An asparagine on a surface loop, with a tyrosine and two arginines close by, is the signature residue of this site. The target is a sulfatase-modifying factor enzyme-like domain-containing protein from Geobacteraceae, and the binder is a helical minibinder of 68 residues. All structures and binding outcomes here are computed predictions, with no experiment behind them.

Target sequence: MIRLVYYALILCCTHLPTHAAASSTLQTIPAGCFLMGNTFEDAYHIERPAHEVCISSFSMSPFPVTRGEFGMFVAETGYRTDAEKDDGCNIFDGNNWKKDPAATWRSPGFLQEADHPVVCVSWNDAGAYANWLTRKNNRIYRLPTEAEWEYAARSGGKNERFAGGDDIDKVAWYAANSENRTHSVGKKQANGLGLYDMSGNVWQWSGDWYNNRYYRMSPRNDPSGPASGTKRIFRGGSWFYDQRGARTTYRDFATPGFSSSYLGFRLVSTMPDSSPPQ

Starting binder, the first incumbent: GLTLEEKIENSKDDAYDWTHDLFPAGVIEQPQVIKFMSEFEQMVEDEGIDWVKVTAQDVEDFVYEELK

In silico complex, binder last:
């Protein structure tokens, strides 16, 4: 029994991609225009007003950045997250949320496999990862803008309540089905652009500052949020939130140093000369 | 100038941010913020309060009473 478990663990480790320099598969998000914001009758204030936005083509990872991928960044660079430098990460102990000094991306209050989304990472940590990946792959990686995120989540701006349709149980890990933890990326149904976990599993940082007036003042073309602010936007809902947080148009925000066991990120890429990703 | 409707919408947006700020970093952003905002809106409408005059203190007082 111990030998079989040992060999299985070795086989799992030898099957993990060691792709520090390898290309990741990205999904091409075609250019287009859409009505950003909530057009359903249940819109919250910060989801309004709906407004036309036009998005240039870009590439997006089909998954949130995984614990395994983030771990390679840490192993190569010795990077310390904001949670590790400060008072830890916000975690759920079964009854309450608390900031736990011992909680980090390595230990977010529940067990994770390498293919779970990384959590307990701040907006600053996500930026550091993106910068490292940019240098490593000689290709520009960044957080999506809020508009890019919503456009992609809605399968190119379609009127979809959740990313991939109206049946949340098919597309998302959320309060009712998550067992209070993250899950392996890509295990629910993808949306129409082949993107997974755009609803549920983990909230995802965007690049934008939050301002409650911005939707009224947004540029039409490739908006990137206000020039300044105090809190950054995150999107998509998580394993902890009910179905309302998983709606494609739901917005939330926190300071750039904030971290939680429900919050990770995914990356987008734009080529300097529009070359397609490999 | 802003229309009255635009002024009211601005005040509602500010009330949402003030409600959100009463739940400090490390407290999950919740159905609670949405719940309190909905209830605050209902109170403003029921009591005939002028939205344009709503303050952060009005929101804080409301949320404090509801938490007791």
């Amino acid at each position: 029994m111990i030998r079989l478990v040992y060999y299985a663990l070795i086989l799992c480790c030898t099957h993990l991609p060691t792709h520090a320099a390898a290309s990741s598969t990205l999904q091409t998000i075609p250019a287009g225009c859409f009505l950003m914001g909530n057009t359903f009758e249940d819109a919250y204030h910060i989801e309004r007003p709906a407004h036309e936005v036009c998005i240039s083509s870009f590439s997006m990872s089909p998954f949130p950045v995984t614990r395994g991928e983030f771990g390679m960044f840490v192993a190569e660079t010795g990077y310390r997250t904001d949670a590790e430098k400060d008072d830890g990460c916000n975690i759920f102990d079964g009854n309450n949320w608390k900031k736990d000094p011992a909680a980090t991306w390595r230990s977010p209050g529940f067990l994770q496999e390498a293919d779970h989304p990384v959590v307990c990472v701040s907006w600053n940590d996500a930026g550091a990862y993106a910068n490292w990946l940019t240098r490593k792959n000689n290709r520009i990686y960044r957080l999506p803008t809020e508009a890019e995120w919503e456009y992609a989540a809605r399968s190119g701006g379609k009127n979809e309540r959740f990313a991939g349709g109206d049946d949340i149980d098919k597309v998302a890990w959320y309060a009712a089905n998550s067992e209070n933890r993250t899950h392996s990326v890509g295990k629910k149904q993808a949306n129409g652009l082949g993107l997974y976990d755009m609803s549920g599993n983990v909230w995802q940082w965007s690049g934008d500052w939050y301002n409650n007036r911005y939707y009224r003042m947004s540029p039409r073309n490739d908006p990137s949020g206000p020039a300044s602010g105090t809190k950054r936007i995150f999107r998509g809902g998580s394993w902890f939130y009910d179905q309302r947080g998983a709606r494609t148009t739901y917005r939330d925000f926190a300071t750039p140093g904030f971290s939680s066991s429900y919050l990770g990120f995914r990356l987008v890429s734009t080529m300097p000369d529009s070359s397609p990703p490999q | 100038g802003l229309t009255l409707e635009e002024k009211i919408e601005n005040s509602k947006d500010d009330a949402y941010d003030w409600t959100h700020d009463l739940f400090p970093a490390g407290v999950i952003e919740q159905p609670q913020v949405i719940k309190f905002m909905s209830e605050f809106e209902q109170m403003v409408e029921d009591e005939g309060i002028d939205w344009v005059k709503v303050t952060a203190q009005d929101v804080e007082d409301f949320v404090y009473e509801e938490l007791k």

## Design 1: position 17

The mutation is D to H at position 17 in the binder's first helix, where aspartate hydrogen-bonds to target Y210 and N212. The change sharply decreases predicted affinity. No reliable pose emerges, perhaps because a bulkier ring cannot reproduce the carboxylate's bonds.

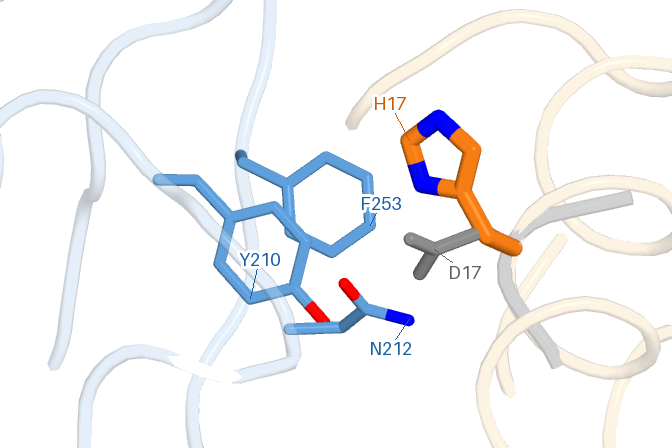
D to H at position 17, with the old side chain gray, the new one orange, and target Y210, N212 and F253 blue. These views use one predicted model apiece and draw its polar contacts as dashes; the text counts only contacts that most of the models share.

## Design 2: positions 34 and 37

The second helix takes I to P at position 34 and M to F at position 37, which touch target Y44 and H45 respectively. The modelled complex appears far more stable, and this design becomes the incumbent. P34 keeps Y44 and adds target Y250, while F37 lies against H45. That histidine now hydrogen-bonds to binder D13 instead of E41, and binder N10 gains bonds to target R213. Better ring packing may explain the gain, though neither mutation is tested alone.

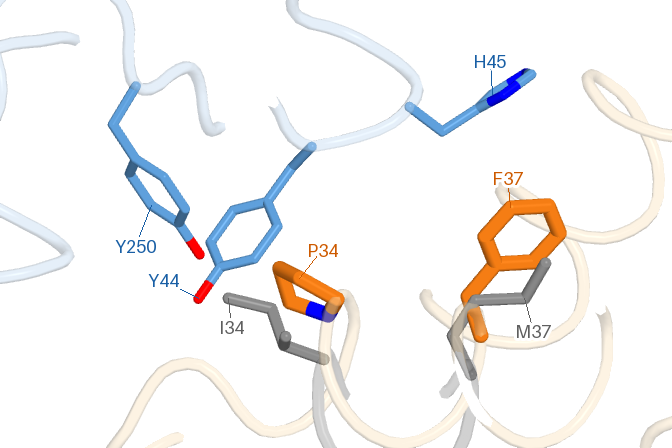
I to P at position 34 and M to F at position 37, with target Y44, H45 and Y250.

## Design 3: position 37

F to L at position 37 replaces the ring resting on target H45. This is predicted to impair binding severely. L37 finds no lasting contact, and binder D13 and Y16 each lose an interaction with H45. The aromatic ring probably helps seat that histidine against the binder.

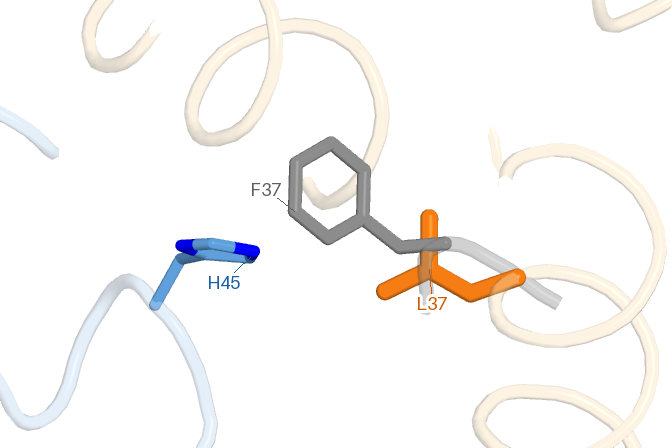
F to L at position 37, with target H45.

## Design 4: positions 37 and 42

F to M at position 37, against target H45, comes with Q to E at position 42, which has no regular target partner. Computed affinity falls far below the incumbent's. Neither new residue holds a contact, and binder G26 and E29 lose target Y262 and F240 respectively. The missing ring is the likely cause, given design 3, but the added charge may contribute.

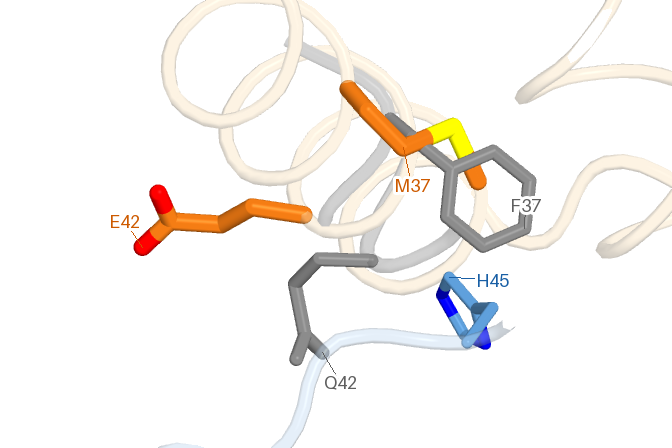
F to M at position 37 and Q to E at position 42, with target H45.

## Design 5: positions 1 and 25

G to E at position 1 alters a terminus with no steady contact, while A to K at position 25 replaces a first-helix residue touching target F258. The modelled complex appears less stable than the incumbent's. Neither new side chain engages the target, and binder G26 loses its backbone bond to target Y262 as nearby contacts rearrange. A long, charged lysine may suit this aromatic patch poorly.

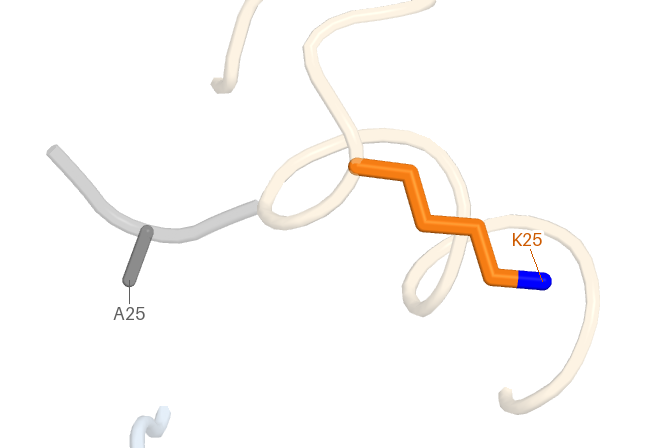
A to K at position 25, with the old binder overlaid on the new pose.

## Design 6: positions 25 and 64

A to K at position 25, beside target F258, now accompanies Y to N at position 64, outside the interface in the third helix. The pair impairs predicted binding. The pose shifts, neither new residue holds a contact, and the rearrangement of design 5 recurs. This implicates the shared lysine without isolating it.

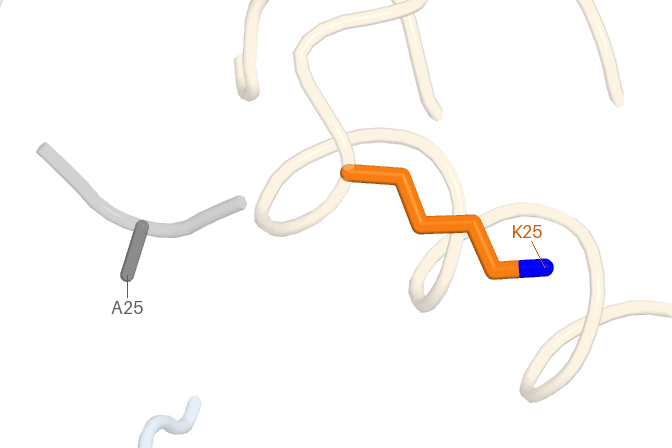
A to K at position 25, with the old binder superimposed on this design's pose.

## Design 7: position 29

E to R at position 29 reverses the charge of a loop residue lying against target F240. The change leaves predicted affinity about the same, and the incumbent stays. R29 only grazes target Y241, suggesting that neither the charge nor the original contact matters much.

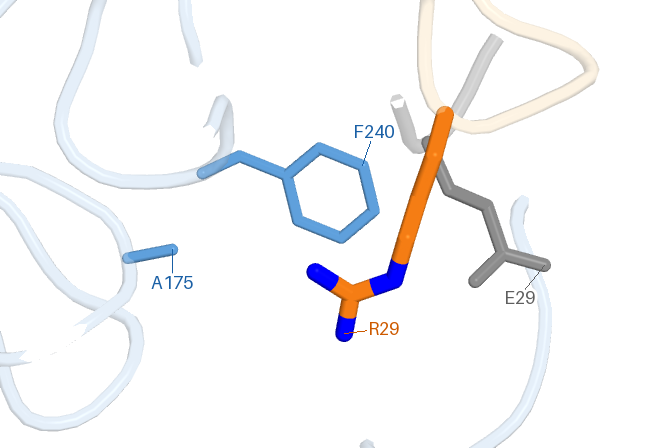
E to R at position 29, with target A175 and F240.

## Design 8: position 13

D to E at position 13 lengthens a first-helix residue that hydrogen-bonds to target H45 and N212, touches R213 and forms a salt bridge with R216. The computed complex appears far less stable. E13 keeps N212 and R216 but touches H45 without bonding to it, and the pose shifts. With charge conserved, the extra methylene probably spoils a precise geometry.

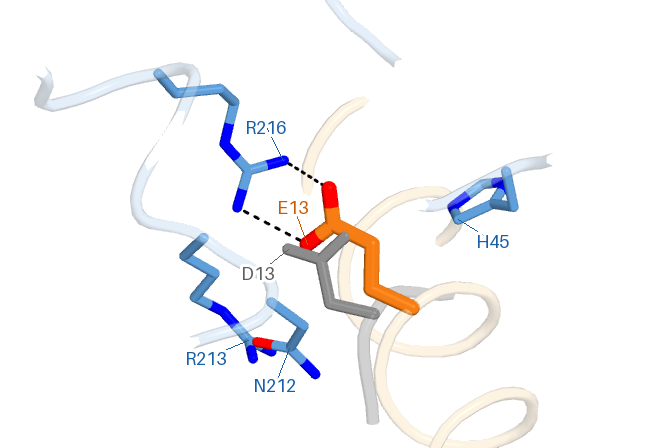
D to E at position 13, with target H45, N212, R213 and R216.

## Design 9: positions 20 and 31

H to N at position 20 changes a first-helix residue bonded to target D252 and resting on F253. P to W at position 31 changes a second-helix contact with target R244 and Y250. Together they are predicted to impair binding greatly. N20 keeps both partners, whereas W31 moves to target F240 and Y241, and binder A25, G26 and E29 lose contacts. Tryptophan's bulk is a plausible cause, though the two effects cannot be separated.

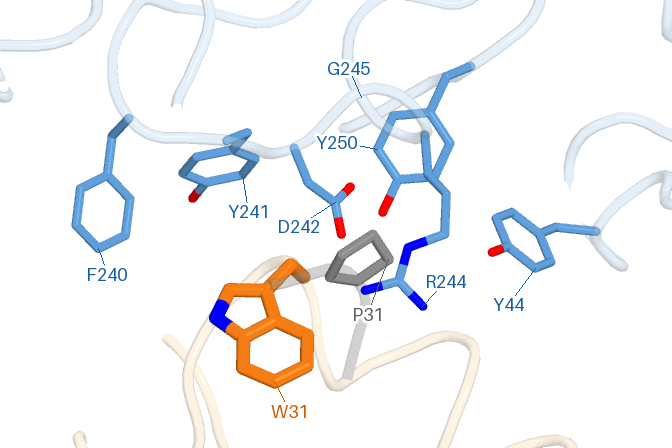
P to W at position 31, with target residues including F240, Y241, R244 and Y250.

## Design 10: position 28

I to F at position 28 enlarges a loop residue touching target Y241. Expected affinity is essentially unaltered, so the incumbent stands. F28 merely brushes target W97 and F240, as might be expected at a tolerant edge of the interface.

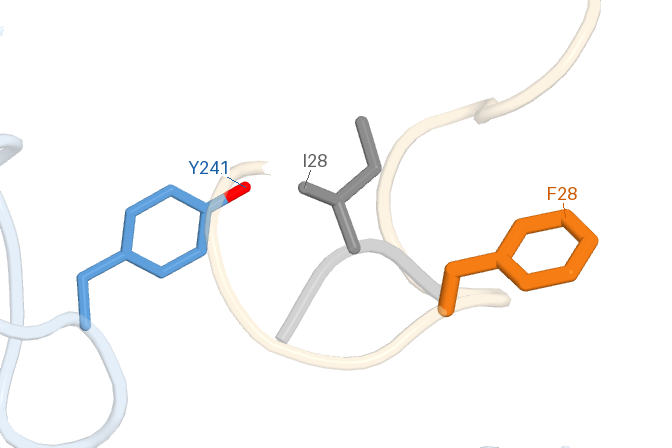
I to F at position 28, with target Y241.

## Design 11: position 23

F to W at position 23 replaces a first-helix residue with no persistent target contact. The modelled complex appears more stable, making this the incumbent. W23 reaches target F234 and F258 in a shifted pose. Binder Q30 bonds to target D252 and Y262, while binder A25, G26 and E29 give up contacts. Those Q30 bonds also form in design 8, so the larger ring's reach is the likelier explanation.

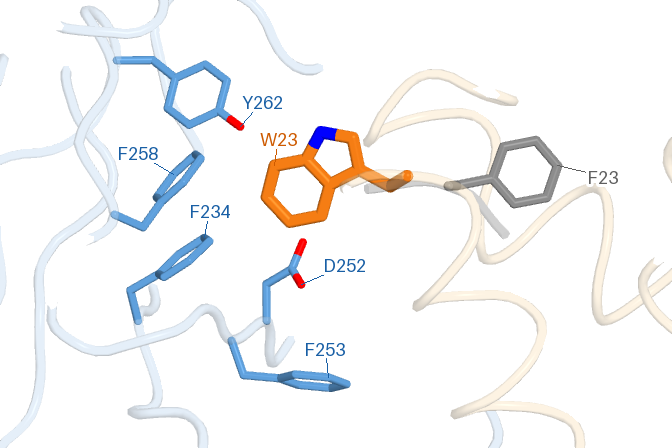
F to W at position 23, with target F234, D252, F253, F258 and Y262.

## Design 12: positions 14 and 17

D to L at position 14 and D to I at position 17 replace two aspartates bonded to target N212. The first also forms a salt bridge with target R213, and the second bonds to Y210. Predicted binding suffers heavily. No dependable pose is found, plausibly because hydrocarbon side chains leave these polar groups without partners.

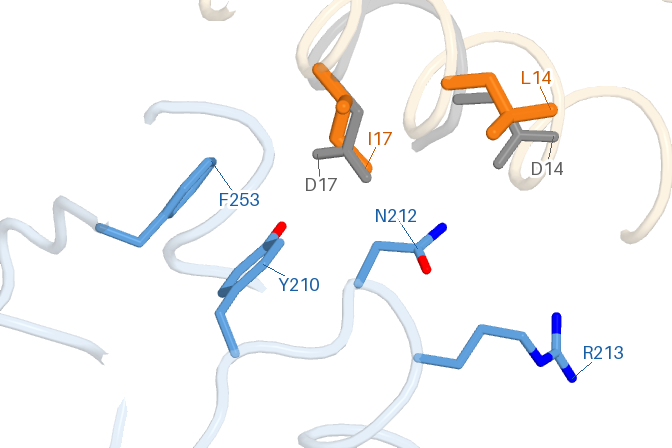
D to L at position 14 and D to I at position 17, with target Y210, N212, R213 and F253.

## Design 13: position 35

K to L at position 35 replaces a second-helix lysine with no settled target partner. The change increases predicted affinity and is carried forward. L35 rests against target R244. It may both cover the arginine's hydrocarbon stem and relieve repulsion between two positive charges.

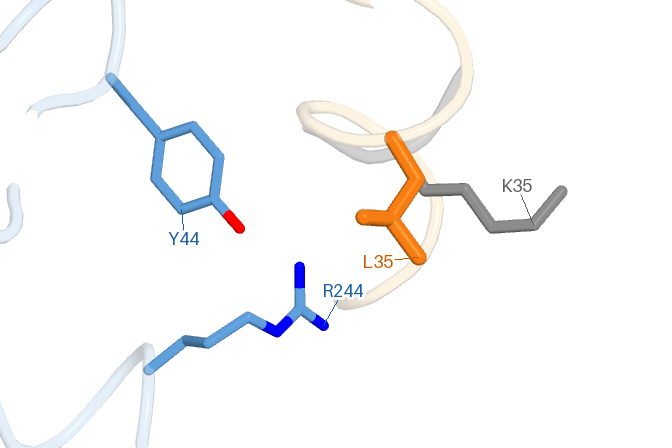
K to L at position 35, with target Y44 and R244.

## Design 14: positions 16 and 23

Y to L at position 16 replaces a first-helix ring touching target H45, I46 and F253, and W to R at position 23 replaces the ring on F258. The computed complex appears far less stable than the incumbent's. There is no trustworthy pose to inspect. Lost aromatic packing is a reasonable explanation, but either mutation could dominate.

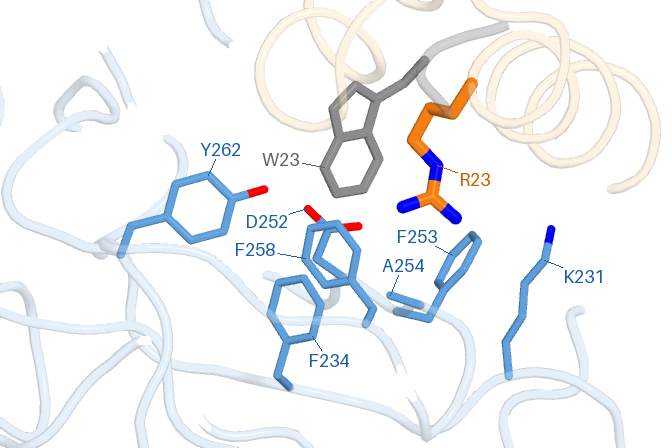
W to R at position 23, with target residues including K231, F234, F253 and F258.

## The resulting binder

Design 13 is the best overall, with far better predicted binding than the start. It carries F to W at position 23, I to P at position 34, K to L at position 35 and M to F at position 37.

Final binder: GLTLEEKIENSKDDAYDWTHDLWPAGVIEQPQVPLFFSEFEQMVEDEGIDWVKVTAQDVEDFVYEELK

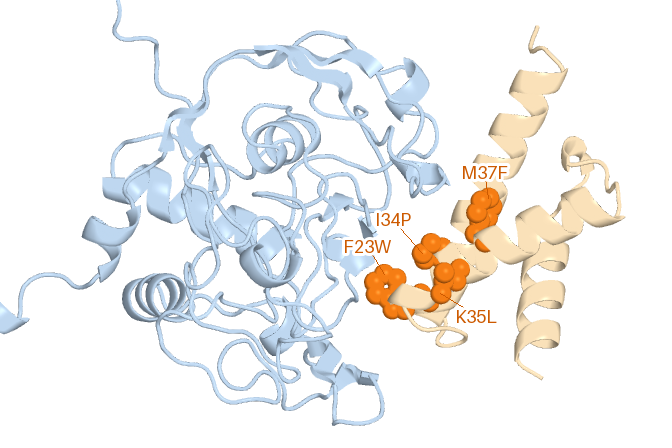
The whole final complex, with the target pale blue, the binder pale orange and side chains that differ from the start as orange spheres.

The predictions favor a first helix that presents aspartates at positions 13, 14 and 17 to target Y210, N212, R213 and R216. Binder N10 and D21 extend this polar face, the latter pairing with target K231, although neither is varied. Binder Y16 and H20 supply rings against target F253, and tryptophan at position 23 reaches target F258.

On the second helix, the models favor phenylalanine at position 37 against target H45 and leucine at position 35 against R244. Compact prolines at positions 31 and 34 meet the target's aromatic loops, though their support comes only from paired mutations. Binder loop positions 28 and 29 tolerate the substitutions tried. The changes to avoid are lengthening D13, replacing D17 and removing the ring at position 37, and probably also lysine at position 25, bulk at position 31 and loss of the rings at positions 16 and 23.